# Mutating a nanobody against a HIT domain-containing protein

The target is a HIT domain-containing protein from Eubacteriales.

Target sequence: MMENTCIICAKQANSPDIVWQDELVSISHMVRHPDGTDNYLGYYMLETRRHVKGMYDATEEEMAAVGVMLRRLSRAMKQVLGAAHVYAFFIGEGVDHLHAHVVARYPDTPRAYWGPAVDEWPEAPRGSLKDIRKLDADIRNVLLEQPRDLD

Starting nanobody, numbered sequentially along the chain: QVQLQESGGGSVQPGGSLTLSCAASGYTFDIYYSGWFRQAPGKENEGVAAISNSGGSTTYADSVKGRFTISRDNAKDTVYLRMNSLKPEDTAIYYCASLLHIPRRLELREYWGQGTQVTVSS

Folding the sequences together gives this model.
């Protein structure tokens, strides 16, 4: 059922972009250019299912679920993508639905492109929608097989 | 950075059809998702349908499934809502919205059109 308050709510139902979705959290890969080959590989959006403006309005259960899934997703990203680091950015100034940008930094990323600038690195690993779907399948498999990895 | 303009609203009798259009201009390459929302008098805004920028992912409110179809034409930067079998309860101002991804700011931004009135009455 689609929530009625914002487009993040609206996009969360039965989407092929979704890698993981449970009662509390939704995860999907960013697809900026579905007809192009320049999409940064390893750029995930992690969102609460409920329309919650920010962390201060989320329940403890929701924030616990967010934290667990950030750990699980980041480990999957290191395993599948070979990421050297994984960022999680909570900013949220443009839409009132709690979300994080969860983004891989690759080993060869020049320091000038670290942090928010990783998607500006011209030589970053990039791909088509087809490449993203293959990546998502691999990430999903890791998430389904490691639900209790606490380390 | 993105302007959205709805058109195609109007008055129809129950059972009638209308197609709404939402033309986007500006930084349209940053659009990640688009959707239609509606607000009836005295009611809260509700999501009607959403579509990914590829068109491969669509969602619908239960109240409109089977009657409404969202689609997009990326060459024209336009999103459509085809509304069939209209009922009086579909009477509302319909708004187009887009969700943009702005990488430098690590930000999603939601932009809204001004709305177009749909009235279904006998």
């Amino acid at each position: 059922m689609m929530e009625n308050t914002c487009i993040i709510c609206a996009k969360q139902a039965n989407s092929p972009d979704i890698v993981w979705q449970d009662e509390l959290v939704s995860i999907s890969h960013m697809v900026r250019h579905p007809d192009g080959t320049d999409n940064y590989l390893g750029y995930y959006m992690l969102e609460t299912r409920r329309h919650v403006k920010g962390m201060y309005d989320a329940t403890e259960e929701e924030m616990a679920a967010v934290g667990v899934m950030l750990r699980r997703l980041s480990r999957a990203m290191k395993q599948v993508l070979g990421a050297a680091h994984v960022y999680a950015f909570f900013i949220g100034e443009g839409v009132d639905h709690l979300h994080a940008h969860v983004v891989a930094r690759y080993p060869d990323t020049p320091r000038a492109y670290w942090g928010p600038a990783v998607d500006e690195w011209p030589e970053a690993p990039r791909g088509s929608l087809k490449d993203i779907r293959k990546l998502d399948a691999d990430i999903r498999n890791v998430l389904l097989e490691q639900p209790r990895d606490l380390d | 950075q993105v302007q959205l303009q709805e058109s195609g609203g109007g008055s129809v009798q129950p059972g009638g059809s209308l197609t709404l259009s939402c033309a986007a201009s500006g930084y349209t390459f940053d659009i990640y998702y688009s959707g239609w929302f509606r607000q009836a008098p005295g009611k809260e805004n509700e999501g009607v349908a959403a579509i990914s920028n590829s068109g491969g992912s669509t969602t619908y409110a239960d109240s409109v499934k089977g009657r409404f179809t969202i689609s997009r034409d990326n060459a024209k930067d336009t999103v459509y809502l085809r509304m069939n079998s209209l009922k009086p309860e579909d009477t509302a101002i319909y708004y187009c919205a887009s969700l943009l991804h702005i990488p430098r700011r690590l930000e999603l931004r939601e932009y809204w059109g001004q709305g177009t009135q749909v009235t279904v009455s006998s």

All structures and binding outcomes here were predicted from models of the complex, not measured.

## P103L + R109K

The starting nanobody was the first template, the best design so far. In its CDR3, P103 rested against target R32, and R109 grazed target G94. Mutating both produced a large predicted loss. The variant could not be placed reliably on the target, so its contacts were unknown.

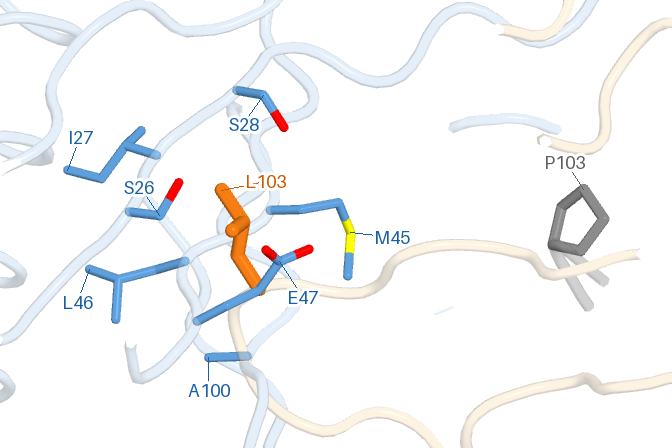
P103L superimposed on the template's pose near target S28, M45 and E47, with the old side chain gray, the new one orange and target residues blue. These views use one predicted model apiece and draw its polar contacts as dashes; a bond that most other predictions lack is treated as absent in the text.

## P103A + E107S

P103 was next replaced together with E107, which brushed target E93, G94 and H101. This pair also ranked far worse. No dependable binding mode emerged, and the two effects could not be separated.

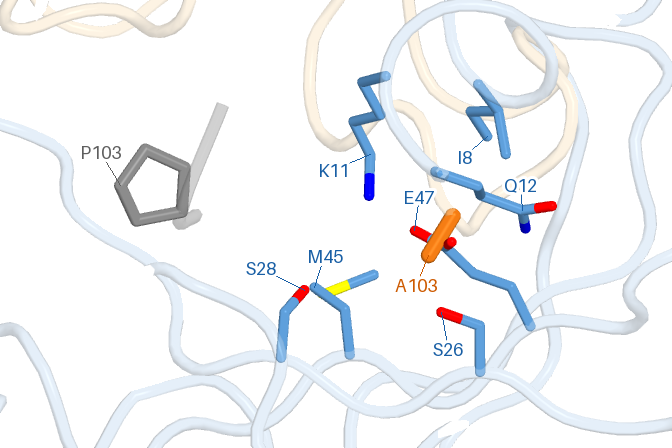
P103A superimposed on the template's pose near target I8, K11, S28 and M45.

## F29T + A50K

F29 in CDR1 lightly touched target H33, while A50 in CDR2 sat against target A10. The calculation strongly disfavored the variant and left its placement uncertain. A long, charged lysine may have been hard to fit beside target A10 and K11, though F29T could also have contributed.

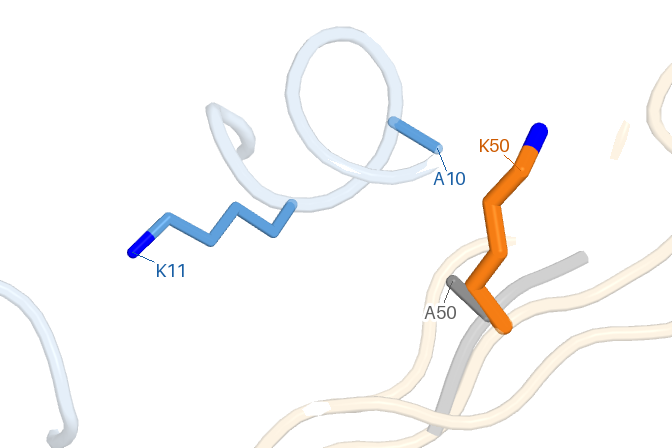
A50K with target A10 and K11.

## P103N

Here the proline against target R32 was changed alone. The result was a much poorer predicted binder with no trustworthy pose. All three substitutions tried at 103 accompanied large losses, suggesting that proline's rigid ring held CDR3 in a useful shape.

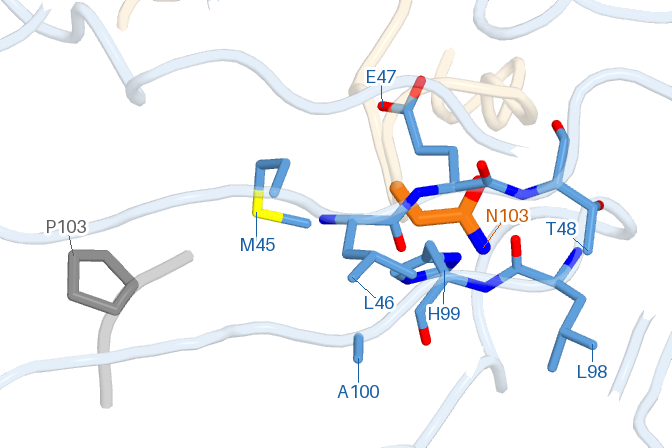
P103N superimposed on the template's pose near target M45, E47 and H99.

## N53Y + E107L + L108I

N53 in CDR2 hydrogen-bonded to the backbone of target V31 and R32 and touched P34. In CDR3, E107 made only glancing contacts, while L108 nestled against target M45, H99 and H101. The modelled interaction became far weaker. Without a reliable pose, neither the bulky tyrosine nor the CDR3 changes could be singled out.

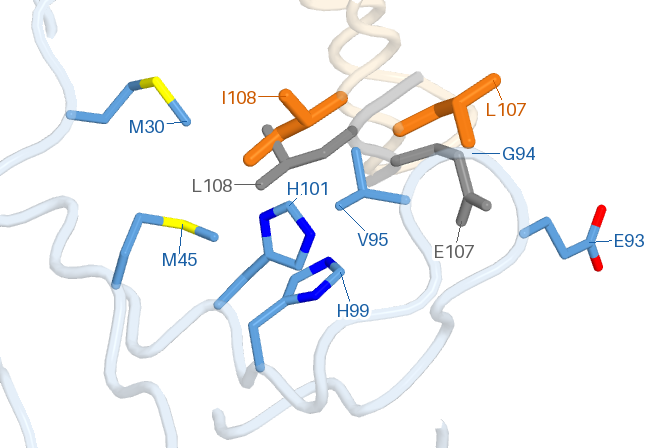
L108I and E107L with target M45, G94, H99 and H101.

## L108Q

This mutation alone replaced the leucine lying against target M45, H99 and H101. It ranked worse, and the binding mode was unresolved. A polar amide was probably a poor substitute for leucine's compact hydrocarbon side chain.

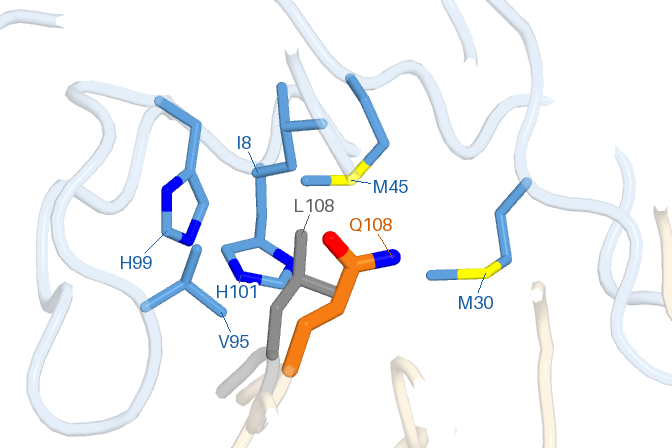
L108Q with target M45, V95, H99 and H101.

## L106A + R109K + E110Q

In CDR3, L106 contacted target Y43, F89, H101 and P116, and R109 grazed target G94. E110 touched target C6, I7 and V95 and hydrogen-bonded to the backbone of I7 and G94. The combination gave a predicted gain and became the template.

A106 kept the contacts with target F89 and H101, including a backbone hydrogen bond to H101. K109 settled against target G94, and Q110 hydrogen-bonded to the backbone of target T5 and I7. Binder N45 and E107 gained contacts with target N4 and I91, respectively, while binder L99 lost target V95. Removing bulk and a negative charge may have let the loop seat better, but no mutation was tested alone.

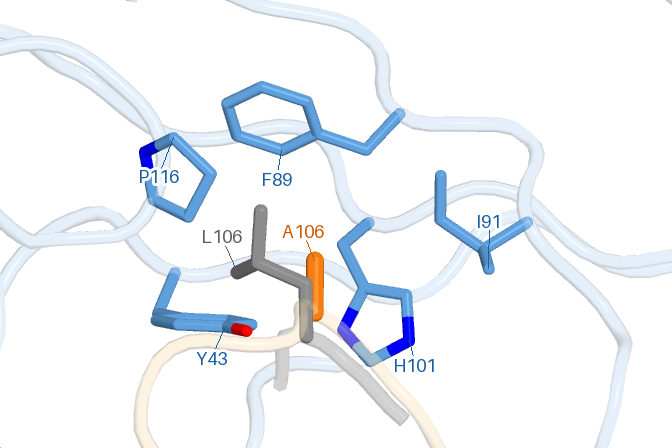
L106A with target Y43, F89, H101 and P116.

## G56D + S57G

In CDR2, G56 skimmed target P16 and S57 leaned on it. The calculation favored this pair, which was carried forward. D56 formed a salt bridge with target R133, G57 only brushed target S15 and P16, and binder A50 gained contact with target K11. Charge pairing and a more flexible turn may both have helped, although the salt bridge came and went in later models.

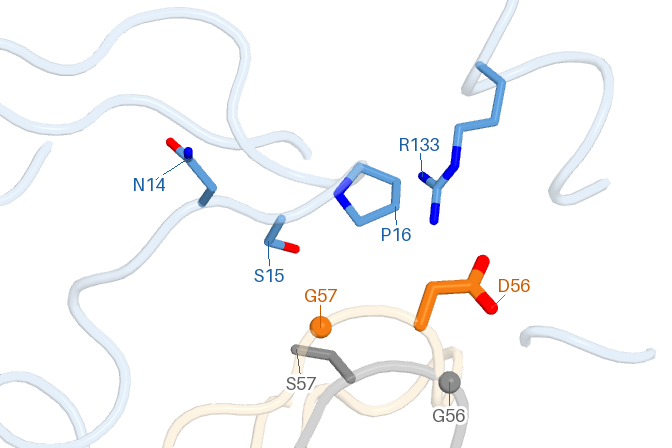
S57G and G56D with target S15, P16 and R133.

## F29K + R104G

F29 had no persistent target contact in this template, whereas R104 in CDR3 formed a salt bridge with target E120. The modelled interaction got stronger, and both mutations joined the template.

The backbones of K29 and G104 hydrogen-bonded to target H33 and D119, respectively. Binder H101 regained a hydrogen bond to target R32, and P103 its contact with that arginine. The salt bridge was thus dispensable in this combination, perhaps because glycine let the backbone approach the target more closely.

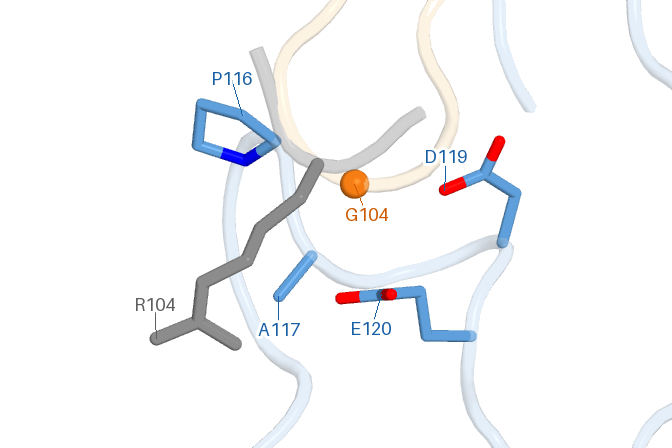
R104G with target D119 and E120.

## D30A + S34P + G35F

In CDR1, D30 formed a salt bridge with target R32, while S34 and G35 lay at the fringe of target I7. The variant suffered a large predicted loss.

A30 touched target H33 but could not pair with R32, and P34 made no lasting contact. F35 spread across target M2, T5, I7 and A10. Binder Y32, Y33 and S52 added contacts, but K29 lost its hydrogen bond to target H33, Y33 lost target I7, and F37 lost target N4. The missing salt bridge, a backbone distorted by proline or crowding by phenylalanine could each have outweighed the new contacts.

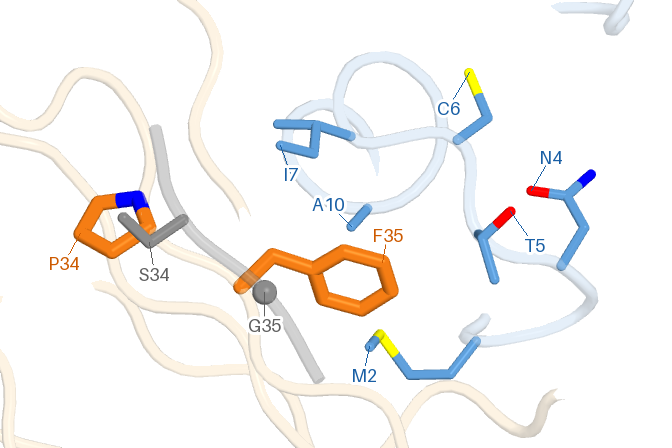
G35F and S34P with target M2, T5, I7 and A10.

## I31V + G35R

Binder I31 just reached target R32, and G35 just reached target I7. Changing both made a far poorer predicted binder whose pose was uncertain. Both large replacements for G35 came with large losses, hinting at limited room there, although neither was isolated.

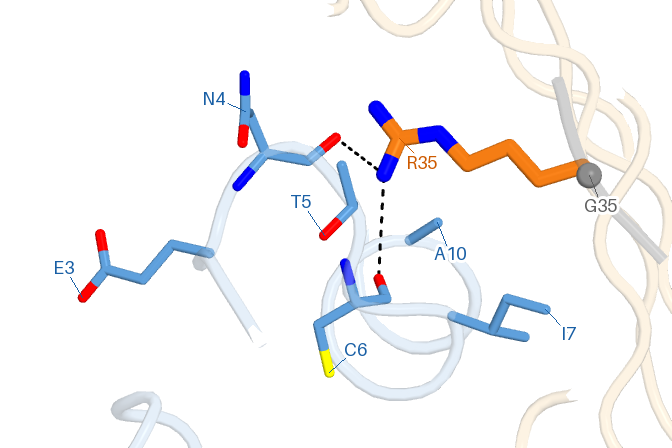
G35R with target T5, C6, I7 and A10.

## S34N

Binder S34, at the margin of target I7, was then changed alone. The ranking was essentially unchanged, and the template was kept. N34 was equally peripheral, so exchanging these small polar residues apparently mattered little.

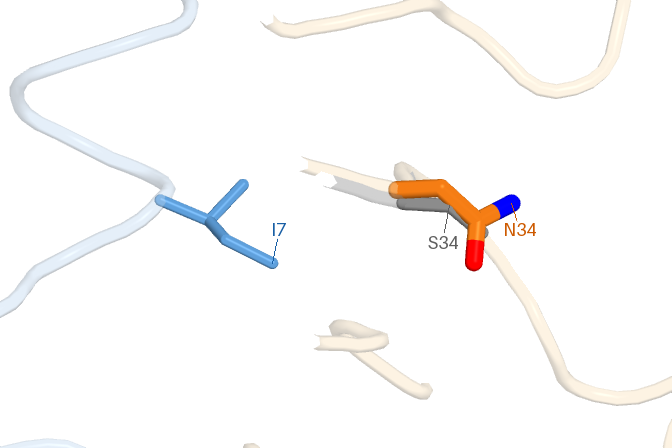
S34N with target I7.

## N53S

Binder N53 still hydrogen-bonded to the backbone of target V31 and R32 and touched P34. Shortening it to serine brought a predicted gain, and this variant became the template. S53 kept the bond to V31 and the contact with P34 but gave up the bond to R32. The contacts alone did not explain the gain. A smaller side chain may have fitted this target loop better, consistent with the earlier loss when tyrosine was among the mutations.

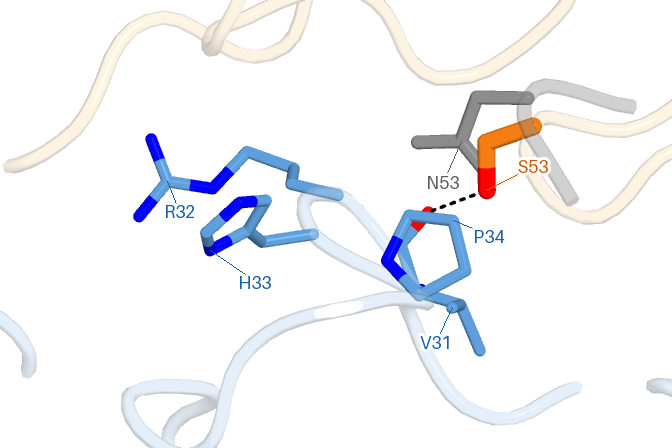
N53S with target V31, R32 and P34.

## Y33W + R105E

Y33 in CDR1 lay against target I7 and K11 and hydrogen-bonded to S15 and D17, while R105 in CDR3 skirted target I91 and P116. The variant ranked about level with the template and was not adopted.

W33 touched target K11 and S15 without tyrosine's hydrogen bonds, and E105 stayed marginal. Binder D56 regained its salt bridge with target R133, and E107 hydrogen-bonded to the backbone of target G92 and E93. These changes may have offset one another.

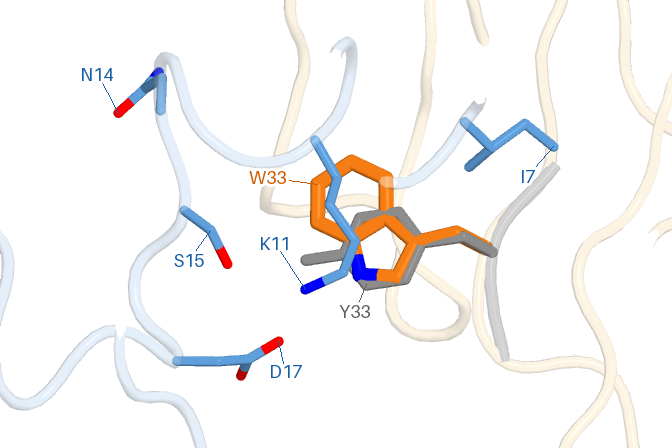
Y33W with target I7, K11, S15 and D17.

## S34E + L108Y

Binder S34 remained at the edge of target I7, and L108 against target M45, H99 and H101. The calculation disfavored this pair.

E34 stayed peripheral. Y108 contacted target I8, M45, V95 and H99 and hydrogen-bonded to E47, but no longer touched H101. Binder Y32 exchanged target M45 for V31. As with glutamine, the site seemed to suit leucine better than a side chain with a polar tip, though the charge at 34 may have shared the blame.

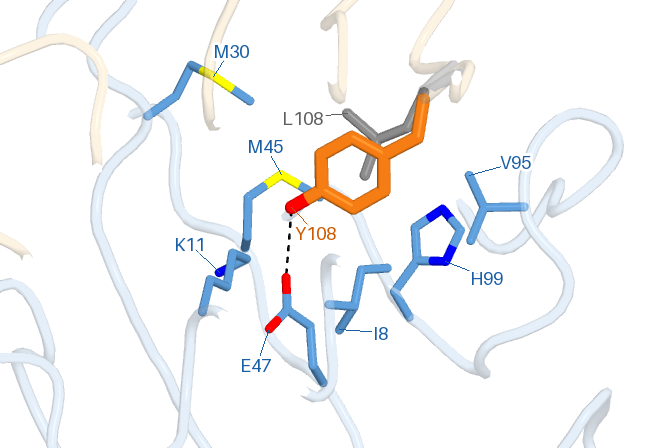
L108Y with target I8, M45, E47, V95 and H99.

## The final design

The best design was the N53S variant, carrying F29K + N53S + G56D + S57G + R104G + L106A + R109K + E110Q. It was a far better predicted binder than the starting nanobody, and its interface was modelled with confidence.

Final sequence: QVQLQESGGGSVQPGGSLTLSCAASGYTKDIYYSGWFRQAPGKENEGVAAISSSGDGTTYADSVKGRFTISRDNAKDTVYLRMNSLKPEDTAIYYCASLLHIPGRAELKQYWGQGTQVTVSS

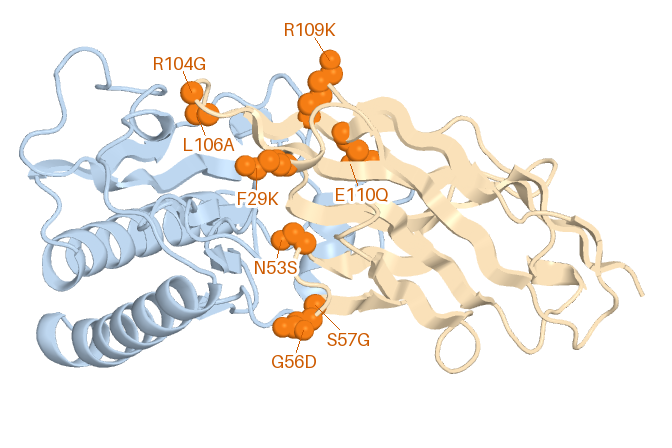
The final complex, with the target pale blue, the binder pale orange and side chains that differ from the start as orange spheres.

## What the predictions favor

The predictions favor keeping proline at binder 103 and leucine at 108, facing target R32 and the M45, H99 and H101 patch, respectively. Target R32 also paired with an aspartate at binder 30 and a histidine at 101, though neither was tested alone. Binder Y33, F37, L99 and Q110 covered target I7, and an aromatic residue at 33, tyrosine or tryptophan, lay against target K11.

Elsewhere, the calculation favors small residues that can bond to the target or leave the backbone free to do so. Serine at binder 53 suited target V31 and P34. As parts of combinations, glycine at 104 suited target D119, alanine at 106 suited target F89 and H101, and aspartate and glycine at 56 and 57 suited the region around target P16 and R133.

The clearest changes to avoid are replacing binder P103 and putting glutamine at 108. Bulky residues at 35, 50 and 53, and proline or glutamate at 34, are also suspect, but were tried only alongside other mutations. Overall, the predictions favor a close fit and a preserved CDR3 proline over larger side chains that simply touch more of the target.